Substitutions in a nanobody against biotin carboxyl carrier protein

The surface covered by the binder combined a patch of beta strand, bearing both hydrophobic and acidic side chains, with a neighbouring proline-rich loop and a lysine on a separate turn. It belonged to the bacterial biotin carboxyl carrier protein of acetyl-CoA carboxylase, and the binder was a nanobody (VHH) of 125 residues. All structures and all effects on binding came from a computer model, not from measurement.

Target sequence: MEVKAPIVGTFYRAPSPDAEPFVKEGDTVKKGQVLCIIEAMKLMNEIESEVAGVVRKVLVNNGEPVEYGQVLFIIEPA

Starting nanobody: QVQLQESGGGLVQAGGSLRLSCAASGRTSGLARYGWFRKAPGKEREFVAAIILVIEDLYYADSVKGRFAFSRDNAKNTVYLQMNSLKPEDTAVYYCVASTSVKLPPTVEEAYSYWGQGTQVTVSS

Backbone model:
Amino acid sequence: MEVKAPIVGTFYRAPSPDAEPFVKEGDTVKKGQVLCIIEAMKLMNEIESEVAGVVRKVLVNNGEPVEYGQVLFIIEPA
Amino acid sequence: QVQLQESGGGLVQAGGSLRLSCAASGRTSGLARYGWFRKAPGKEREFVAAIILVIEDLYYADSVKGRFAFSRDNAKNTVYLQMNSLKPEDTAVYYCVASTSVKLPPTVEEAYSYWGQGTQVTVSS
């Protein structure tokens, strides 16, 4: 299952610069679990998993721009 | 889960300065923002300042811009509010606040799950 960017913005993997990422490859996630933040013009968007499953891929680096519809994560549904 | 402890309040004459501190303890690794609110006698609680940690961006109420400075100790779970050019109107109980979520605007009380007990700031004329 592909998790795609719903907006153009900047991708952040963690809640703060010093924190662990929300998720890493191999992590089990629950439905509704925050995967990342996309920031657009200081508006913060929490991107949540729509399924319970395992994170197979993280496709974007922290601090990088993303485009609408760009694939951010690959999650294997449980 | 997260405890916030303010310090640094007190009595100061108008034009003076105070520096408030807020030490966070407990499960602080998921915190996404810190802020300060204040409650003056006869007024509603109001937003003072906030930081969104991941973008390190600062927000100030218009009434304090240019006089107050928010900062964070990189090595500690501590945030500060440097209050300069204090006015009697700044008299209030100041509350440190924090949250793990960034969904709501940083200026609203509902954005913050964790609240300190408050520290009194009194500015005499």

Residues are numbered sequentially along each chain, not by an antibody numbering scheme. In the starting model, the binder's CDR2 lay across target Y12, M44 and the loop around P15, while CDR3 met the strands at I37, M44, E46 and E48. Each trial was made on, and compared with, the parent sequence, meaning the best design up to that point.

Trial 1. A32->Y/I55->L sent computed binding sharply down. In the parent sequence, A32 of CDR1 only grazed target P15, while I55 of CDR2 rested against target Y12, E39 and M44. The variant could not be placed on the target with confidence, so there were no reliable new contacts to read. Either the much bulkier tyrosine or the differently branched leucine might have disturbed the fit, and this pair alone could not separate them.

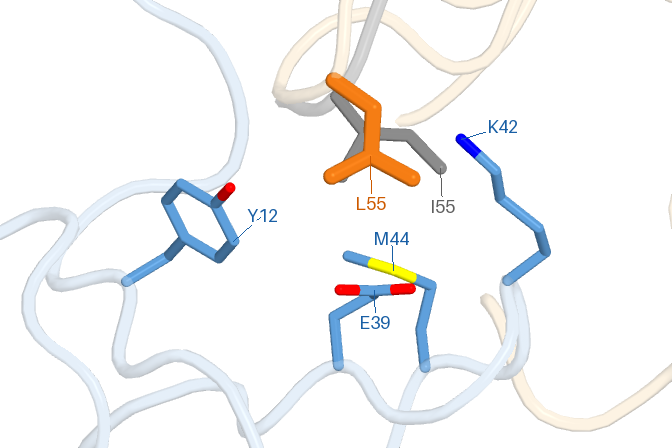
I55->L beside target Y12, E39, K42 and M44, with the old side chain in gray, the new one in orange and the target's residues in blue. These views use one predicted model apiece and draw its polar contacts as dashes; a bond that most other predictions lack is treated as absent in the text.

Trial 2. With E109->L, computed binding stayed about level. Neither the glutamate nor the leucine at this CDR3 position made a lasting contact with the target. Exchanging a charge for a hydrophobic group probably mattered little because the side chain lay outside the interface. The starting design remained the parent sequence.

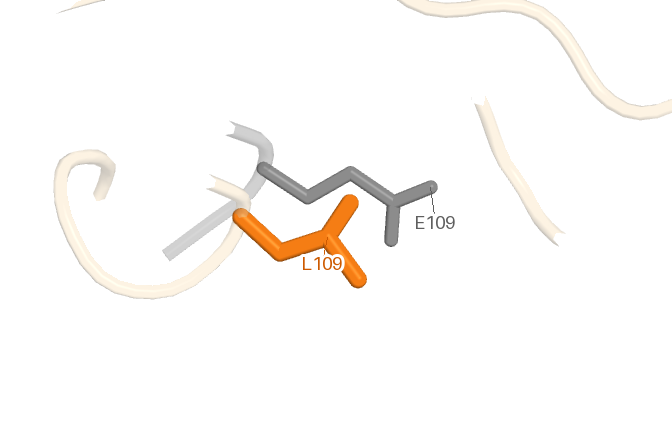
E109->L, with no target residue near enough to be drawn.

Trial 3. I55->L on its own made the modelled interface deteriorate severely. The isoleucine's packing against target Y12, E39 and M44 gave way to a complex with no dependable arrangement, so this substitution was enough to produce a loss like that of trial 1. Leucine has the same atoms as isoleucine but branches one carbon farther from the backbone. The site therefore seemed to require a particular shape as well as hydrophobicity.

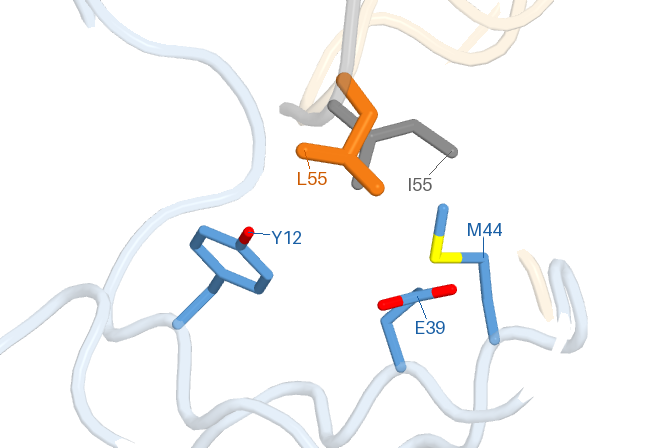
I55->L with target Y12, E39 and M44.

Trial 4. The CDR2 pair E56->M/D57->E left computed binding essentially unchanged. Binder E56 had leaned on target P17, and the methionine found no stable contact in its place. At position 57, the longer glutamate kept both the packing and the salt bridge that aspartate had made with target K42. Either acid could apparently serve that lysine, and the P17 contact looked dispensable, although opposing effects could have cancelled. Neither substitution was kept.

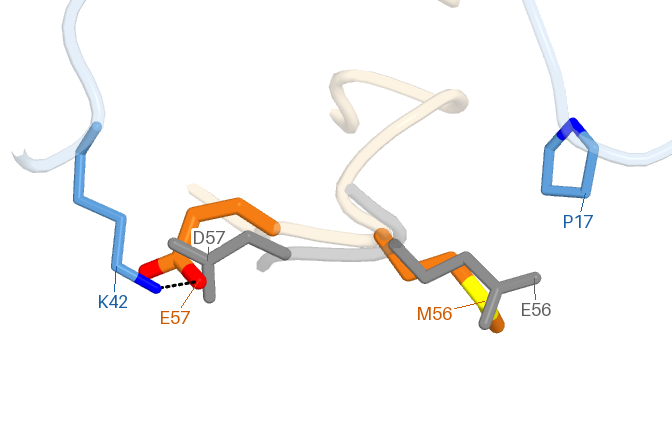
E56->M/D57->E with target P17 and K42.

Trial 5. A large drop in computed binding followed L53->T. The CDR2 leucine had lain against target S16 in the proline-rich loop, and with threonine the model no longer settled on a convincing complex. Threonine is shorter and more polar, so it may have failed to cover the loop or to support the conformation of CDR2. The parent sequence kept its leucine.

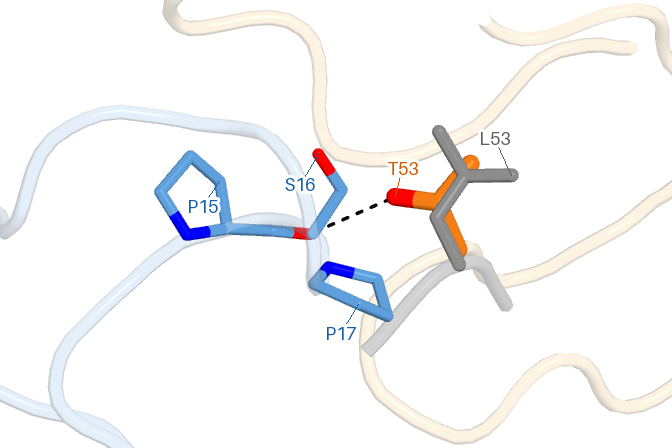
L53->T with target P15, S16 and P17.

Trial 6. Under I55->V/V102->I, the modelled interface deteriorated badly. Both original side chains had touched target M44: I55 from CDR2, along with Y12 and E39, and V102 from CDR3, along with I37 and E46. V102 had also formed a backbone hydrogen bond to E46. The variant's placement was too uncertain to show what became of these contacts. Removing a carbon on one side of M44 and adding one on the other plausibly spoiled a close fit, but neither change was isolated.

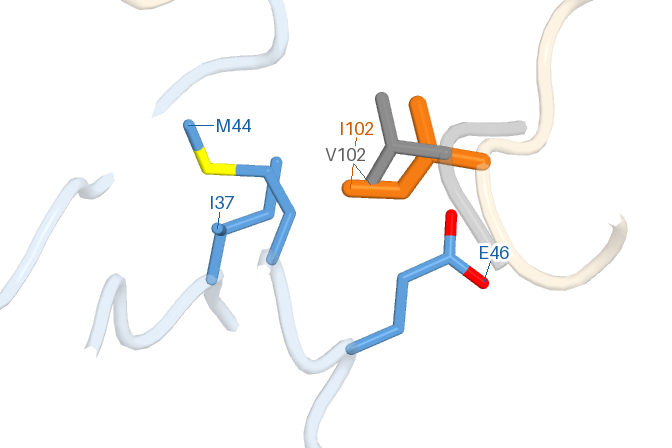
V102->I with target I37, M44 and E46.

Trial 7. Computed binding went down with I55->V/K103->N, and again no trustworthy complex emerged. Valine kept the beta branch of I55 but offered less surface to target Y12, E39 and M44. In CDR3, K103 had lain along target E46 and formed a salt bridge with E48, which a neutral asparagine cannot do. Both were reasonable explanations for the decline, and the parent sequence stayed as it was.

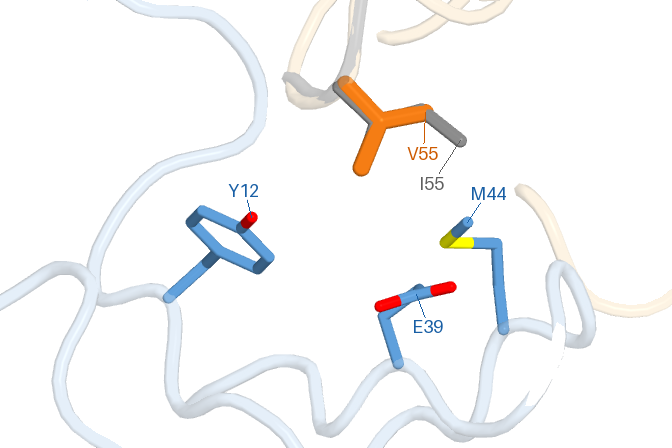
I55->V with target Y12, E39 and M44.

Trial 8. D57->E/L104->Y raised computed binding. Binder E57 sat against target K42 and formed a salt bridge with it, just as D57 had, while position 104 in CDR3 had no persistent target contact as either leucine or tyrosine. The contacts thus did not explain the gain. Extra reach at 57 or an indirect effect on CDR3 was possible, but D57->E had brought no net benefit with a different partner in trial 4. Both substitutions entered the parent sequence.

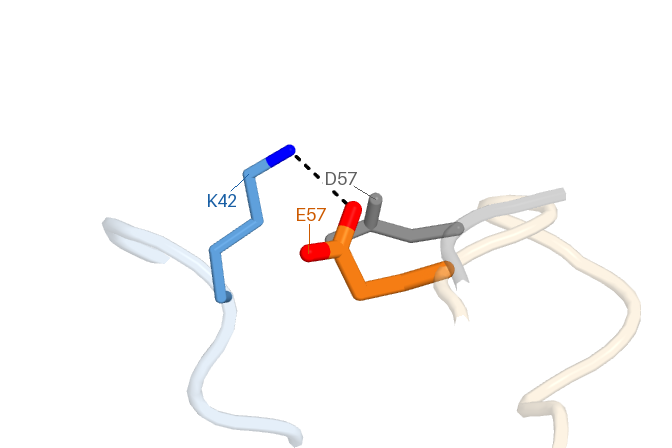
D57->E with target K42.

Trial 9. The modelled interface deteriorated with L31->I/E57->R. In CDR1, isoleucine brushed target P15 and S16 as lightly as leucine had. The arginine at 57 still lay against target K42, but a salt bridge had been replaced by two positive charges close together. That repulsion was the likelier cause, although a contribution from position 31 could not be excluded. The pair was discarded.

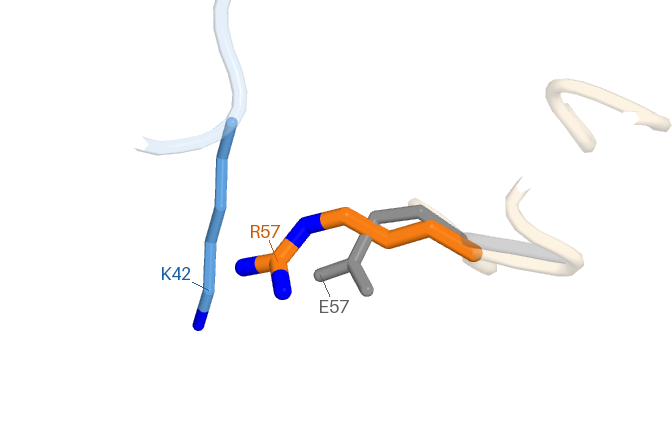
E57->R with target K42.

Trial 10. V102->L/K103->N lowered computed binding. Leucine retained the valine's contacts with target I37, M44 and E46, including the backbone hydrogen bond. Position 103 only skimmed E46, both as lysine in this parent sequence and as asparagine. Elsewhere, binder S101 lost its hydrogen bond to target E46, while binder V54 gained a backbone-to-backbone hydrogen bond with target P15 and framework R72 gained a salt bridge with target D18. The nanobody may have shifted slightly toward the target's loop at the expense of CDR3, and the new bonds did not save the variant.

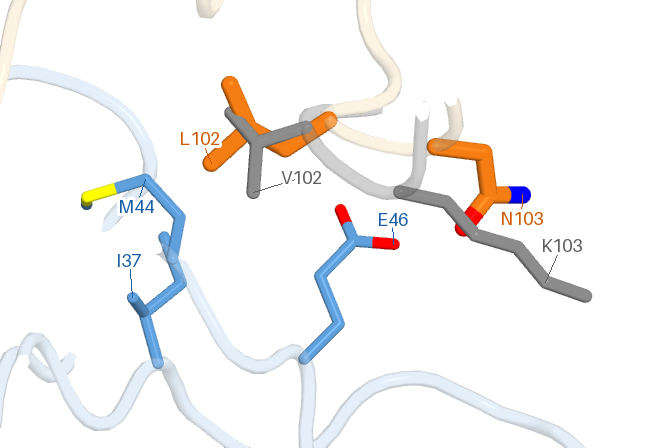
V102->L/K103->N with target I37, M44 and E46.

Trial 11. For I55->L/E57->D, computed binding fell steeply. This time the leucine could be placed, and it reached the same target residues as isoleucine: Y12, E39 and M44. However, neighbouring binder V54 moved from target P15 to M44, and the shorter D57 lost the salt bridge and hardly reached target K42. Since aspartate had made that bridge in the starting design, a displacement of CDR2 by the leucine was a plausible reading, consistent with trial 3. I55 and E57 were retained.

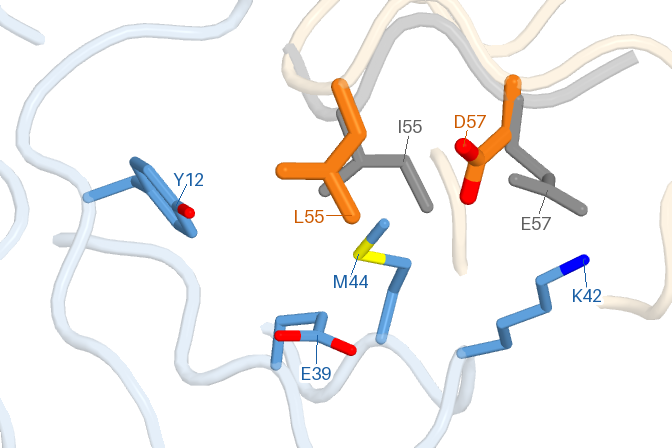
I55->L/E57->D with target Y12, E39, K42 and M44.

Trial 12. The single substitution G30->R improved the modelled interface. Glycine at this CDR1 position had made only glancing contact with target P15. Arginine laid its long side chain against that proline and hydrogen-bonded to the backbone of target E20, and binder E56 also regained contact with target P17. Arginine seemed well suited here, since its aliphatic stem can cover a proline ring while its tip donates hydrogen bonds to exposed backbone. R30 joined the parent sequence.

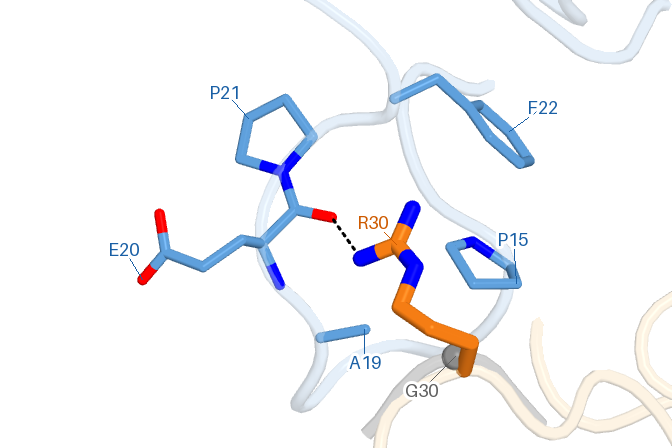
G30->R with target P15, A19, E20, P21 and F22.

Trial 13. V108->L made no appreciable difference to computed binding. This CDR3 position stayed clear of the target with either side chain, so the added carbon presumably had nothing on the target to fill or collide with. The parent sequence kept valine.

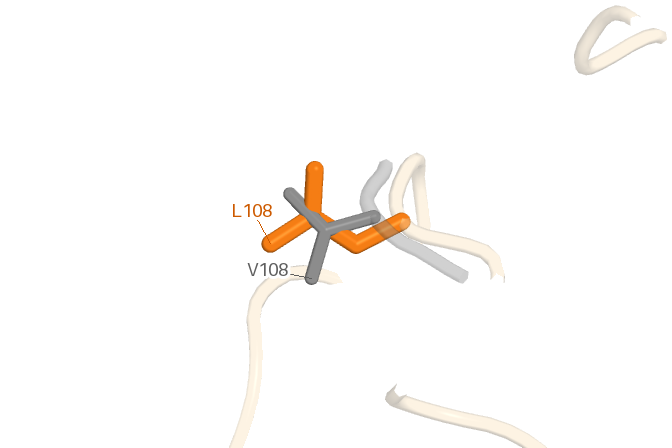
V108->L, with no target residue within drawing range.

Trial 14. Combining R33->Q/V108->L caused a large deterioration of the modelled interface. Neither R33 in CDR1 nor V108 had been in regular contact with the target, yet the variant lacked a credible binding position. Lost contacts at these positions could not account for that. Because V108->L alone had been neutral, the cause was either R33->Q or the combination, perhaps acting through the nanobody's own loop structure. The pair was dropped.

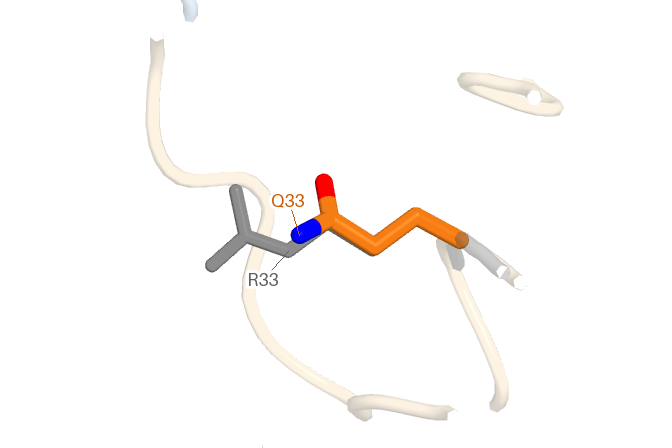
R33->Q, shown without target residues because none lay close enough.

Trial 15. When E109->L was applied to the current parent sequence, computed binding held roughly steady. As in trial 2, neither side chain engaged the target. Binder E56 lost its contact with target P17 at no evident cost, which supported the view from trial 4 that this contact was minor. The substitution was not carried forward.

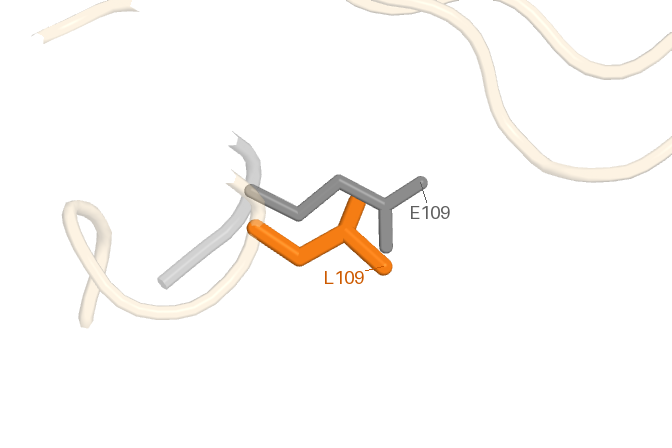
E109->L, with no target residue in its immediate surroundings.

Trial 16. T100->F/V102->L brought computed binding down. The phenylalanine in CDR3 touched target E46 as faintly as threonine had, and L102 preserved the contacts with target I37, M44 and E46 and the backbone hydrogen bond. The contacts offered no clear explanation. Every variant that enlarged V102 had fared worse, which suggested limited room there, but each had carried a second substitution. The parent sequence was unchanged.

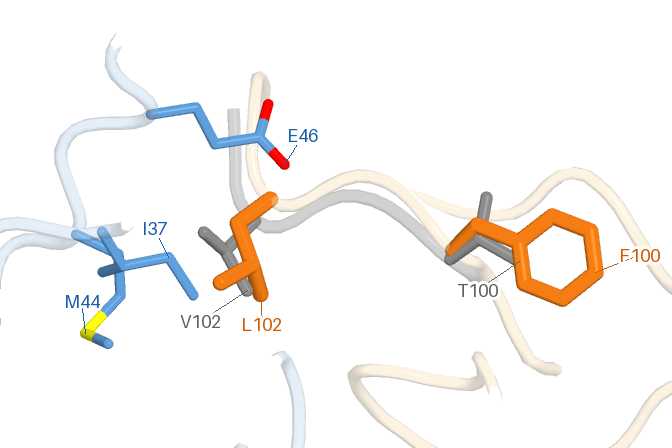
T100->F/V102->L with target I37, M44 and E46.

Trial 17. With R33->Q/Y104->L, computed binding went up. Neither position held a consistent contact with the target before or after, so any effect was presumably indirect. The same glutamine had been part of the large loss in trial 14, and the leucine reversed a substitution accepted in trial 8. These positions may have depended on their context within the nanobody, and neither could be credited alone. Both substitutions were kept.

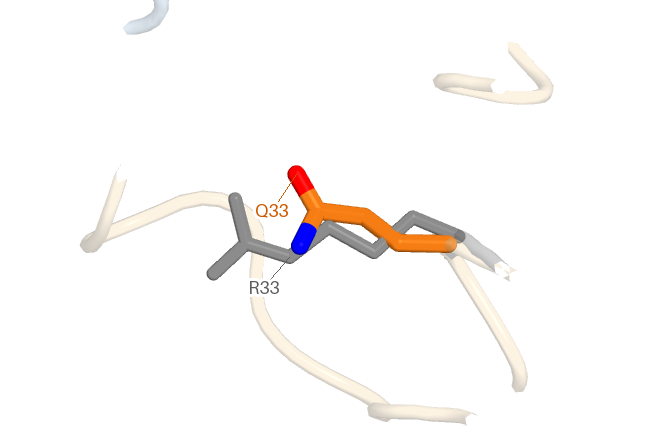
R33->Q, with no target residue close enough to appear.

The design from trial 17 was the best overall. Its computed binding was far above that of the start, and its interface was predicted with confidence. It carried G30->R/R33->Q/D57->E, with position 104 back at its original leucine.

Final nanobody: QVQLQESGGGLVQAGGSLRLSCAASGRTSRLAQYGWFRKAPGKEREFVAAIILVIEELYYADSVKGRFAFSRDNAKNTVYLQMNSLKPEDTAVYYCVASTSVKLPPTVEEAYSYWGQGTQVTVSS

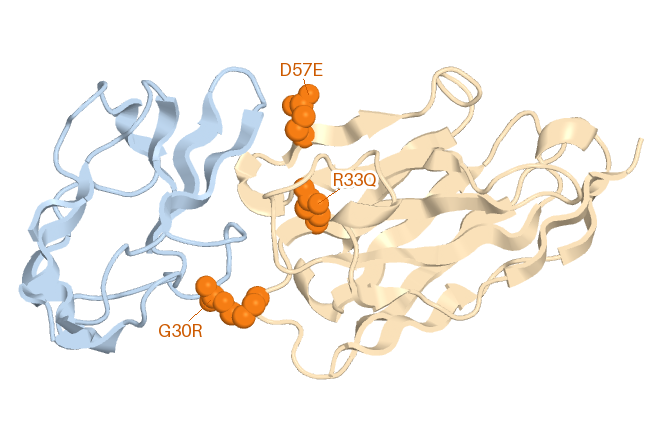
The whole final complex, with the target in pale blue, the binder in pale orange and the side chains that differ from the start as orange spheres.

Taken together, the predictions favored a closely fitted hydrophobic centre around target Y12 and M44. From CDR2 this meant I55 against Y12, E39 and M44, flanked by I52 on M44, V54 on Y12, P15 and S16, and L53 on S16. From CDR3 it meant the compact V102 against I37, M44 and E46. Around that centre they favored an acid at binder position 57 facing target K42, and arginine at position 30 to cover P15 and bond to the backbone of E20. The best model also had binder S101 hydrogen-bonded to target E46, K103 paired with E48 and framework N74 hydrogen-bonded to D18, though none of these was tested alone.

The clearest changes to avoid were leucine at 55 and threonine at 53, each of which greatly reduced computed binding by itself. On the weaker evidence of paired substitutions, the predictions also disfavored valine at 55, a positive charge facing K42, a larger side chain at 102 and asparagine at 103. Leucine at 108 or 109 offered nothing on its own, and positions 33 and 104, which did not engage the target, were best judged together with the rest of the sequence.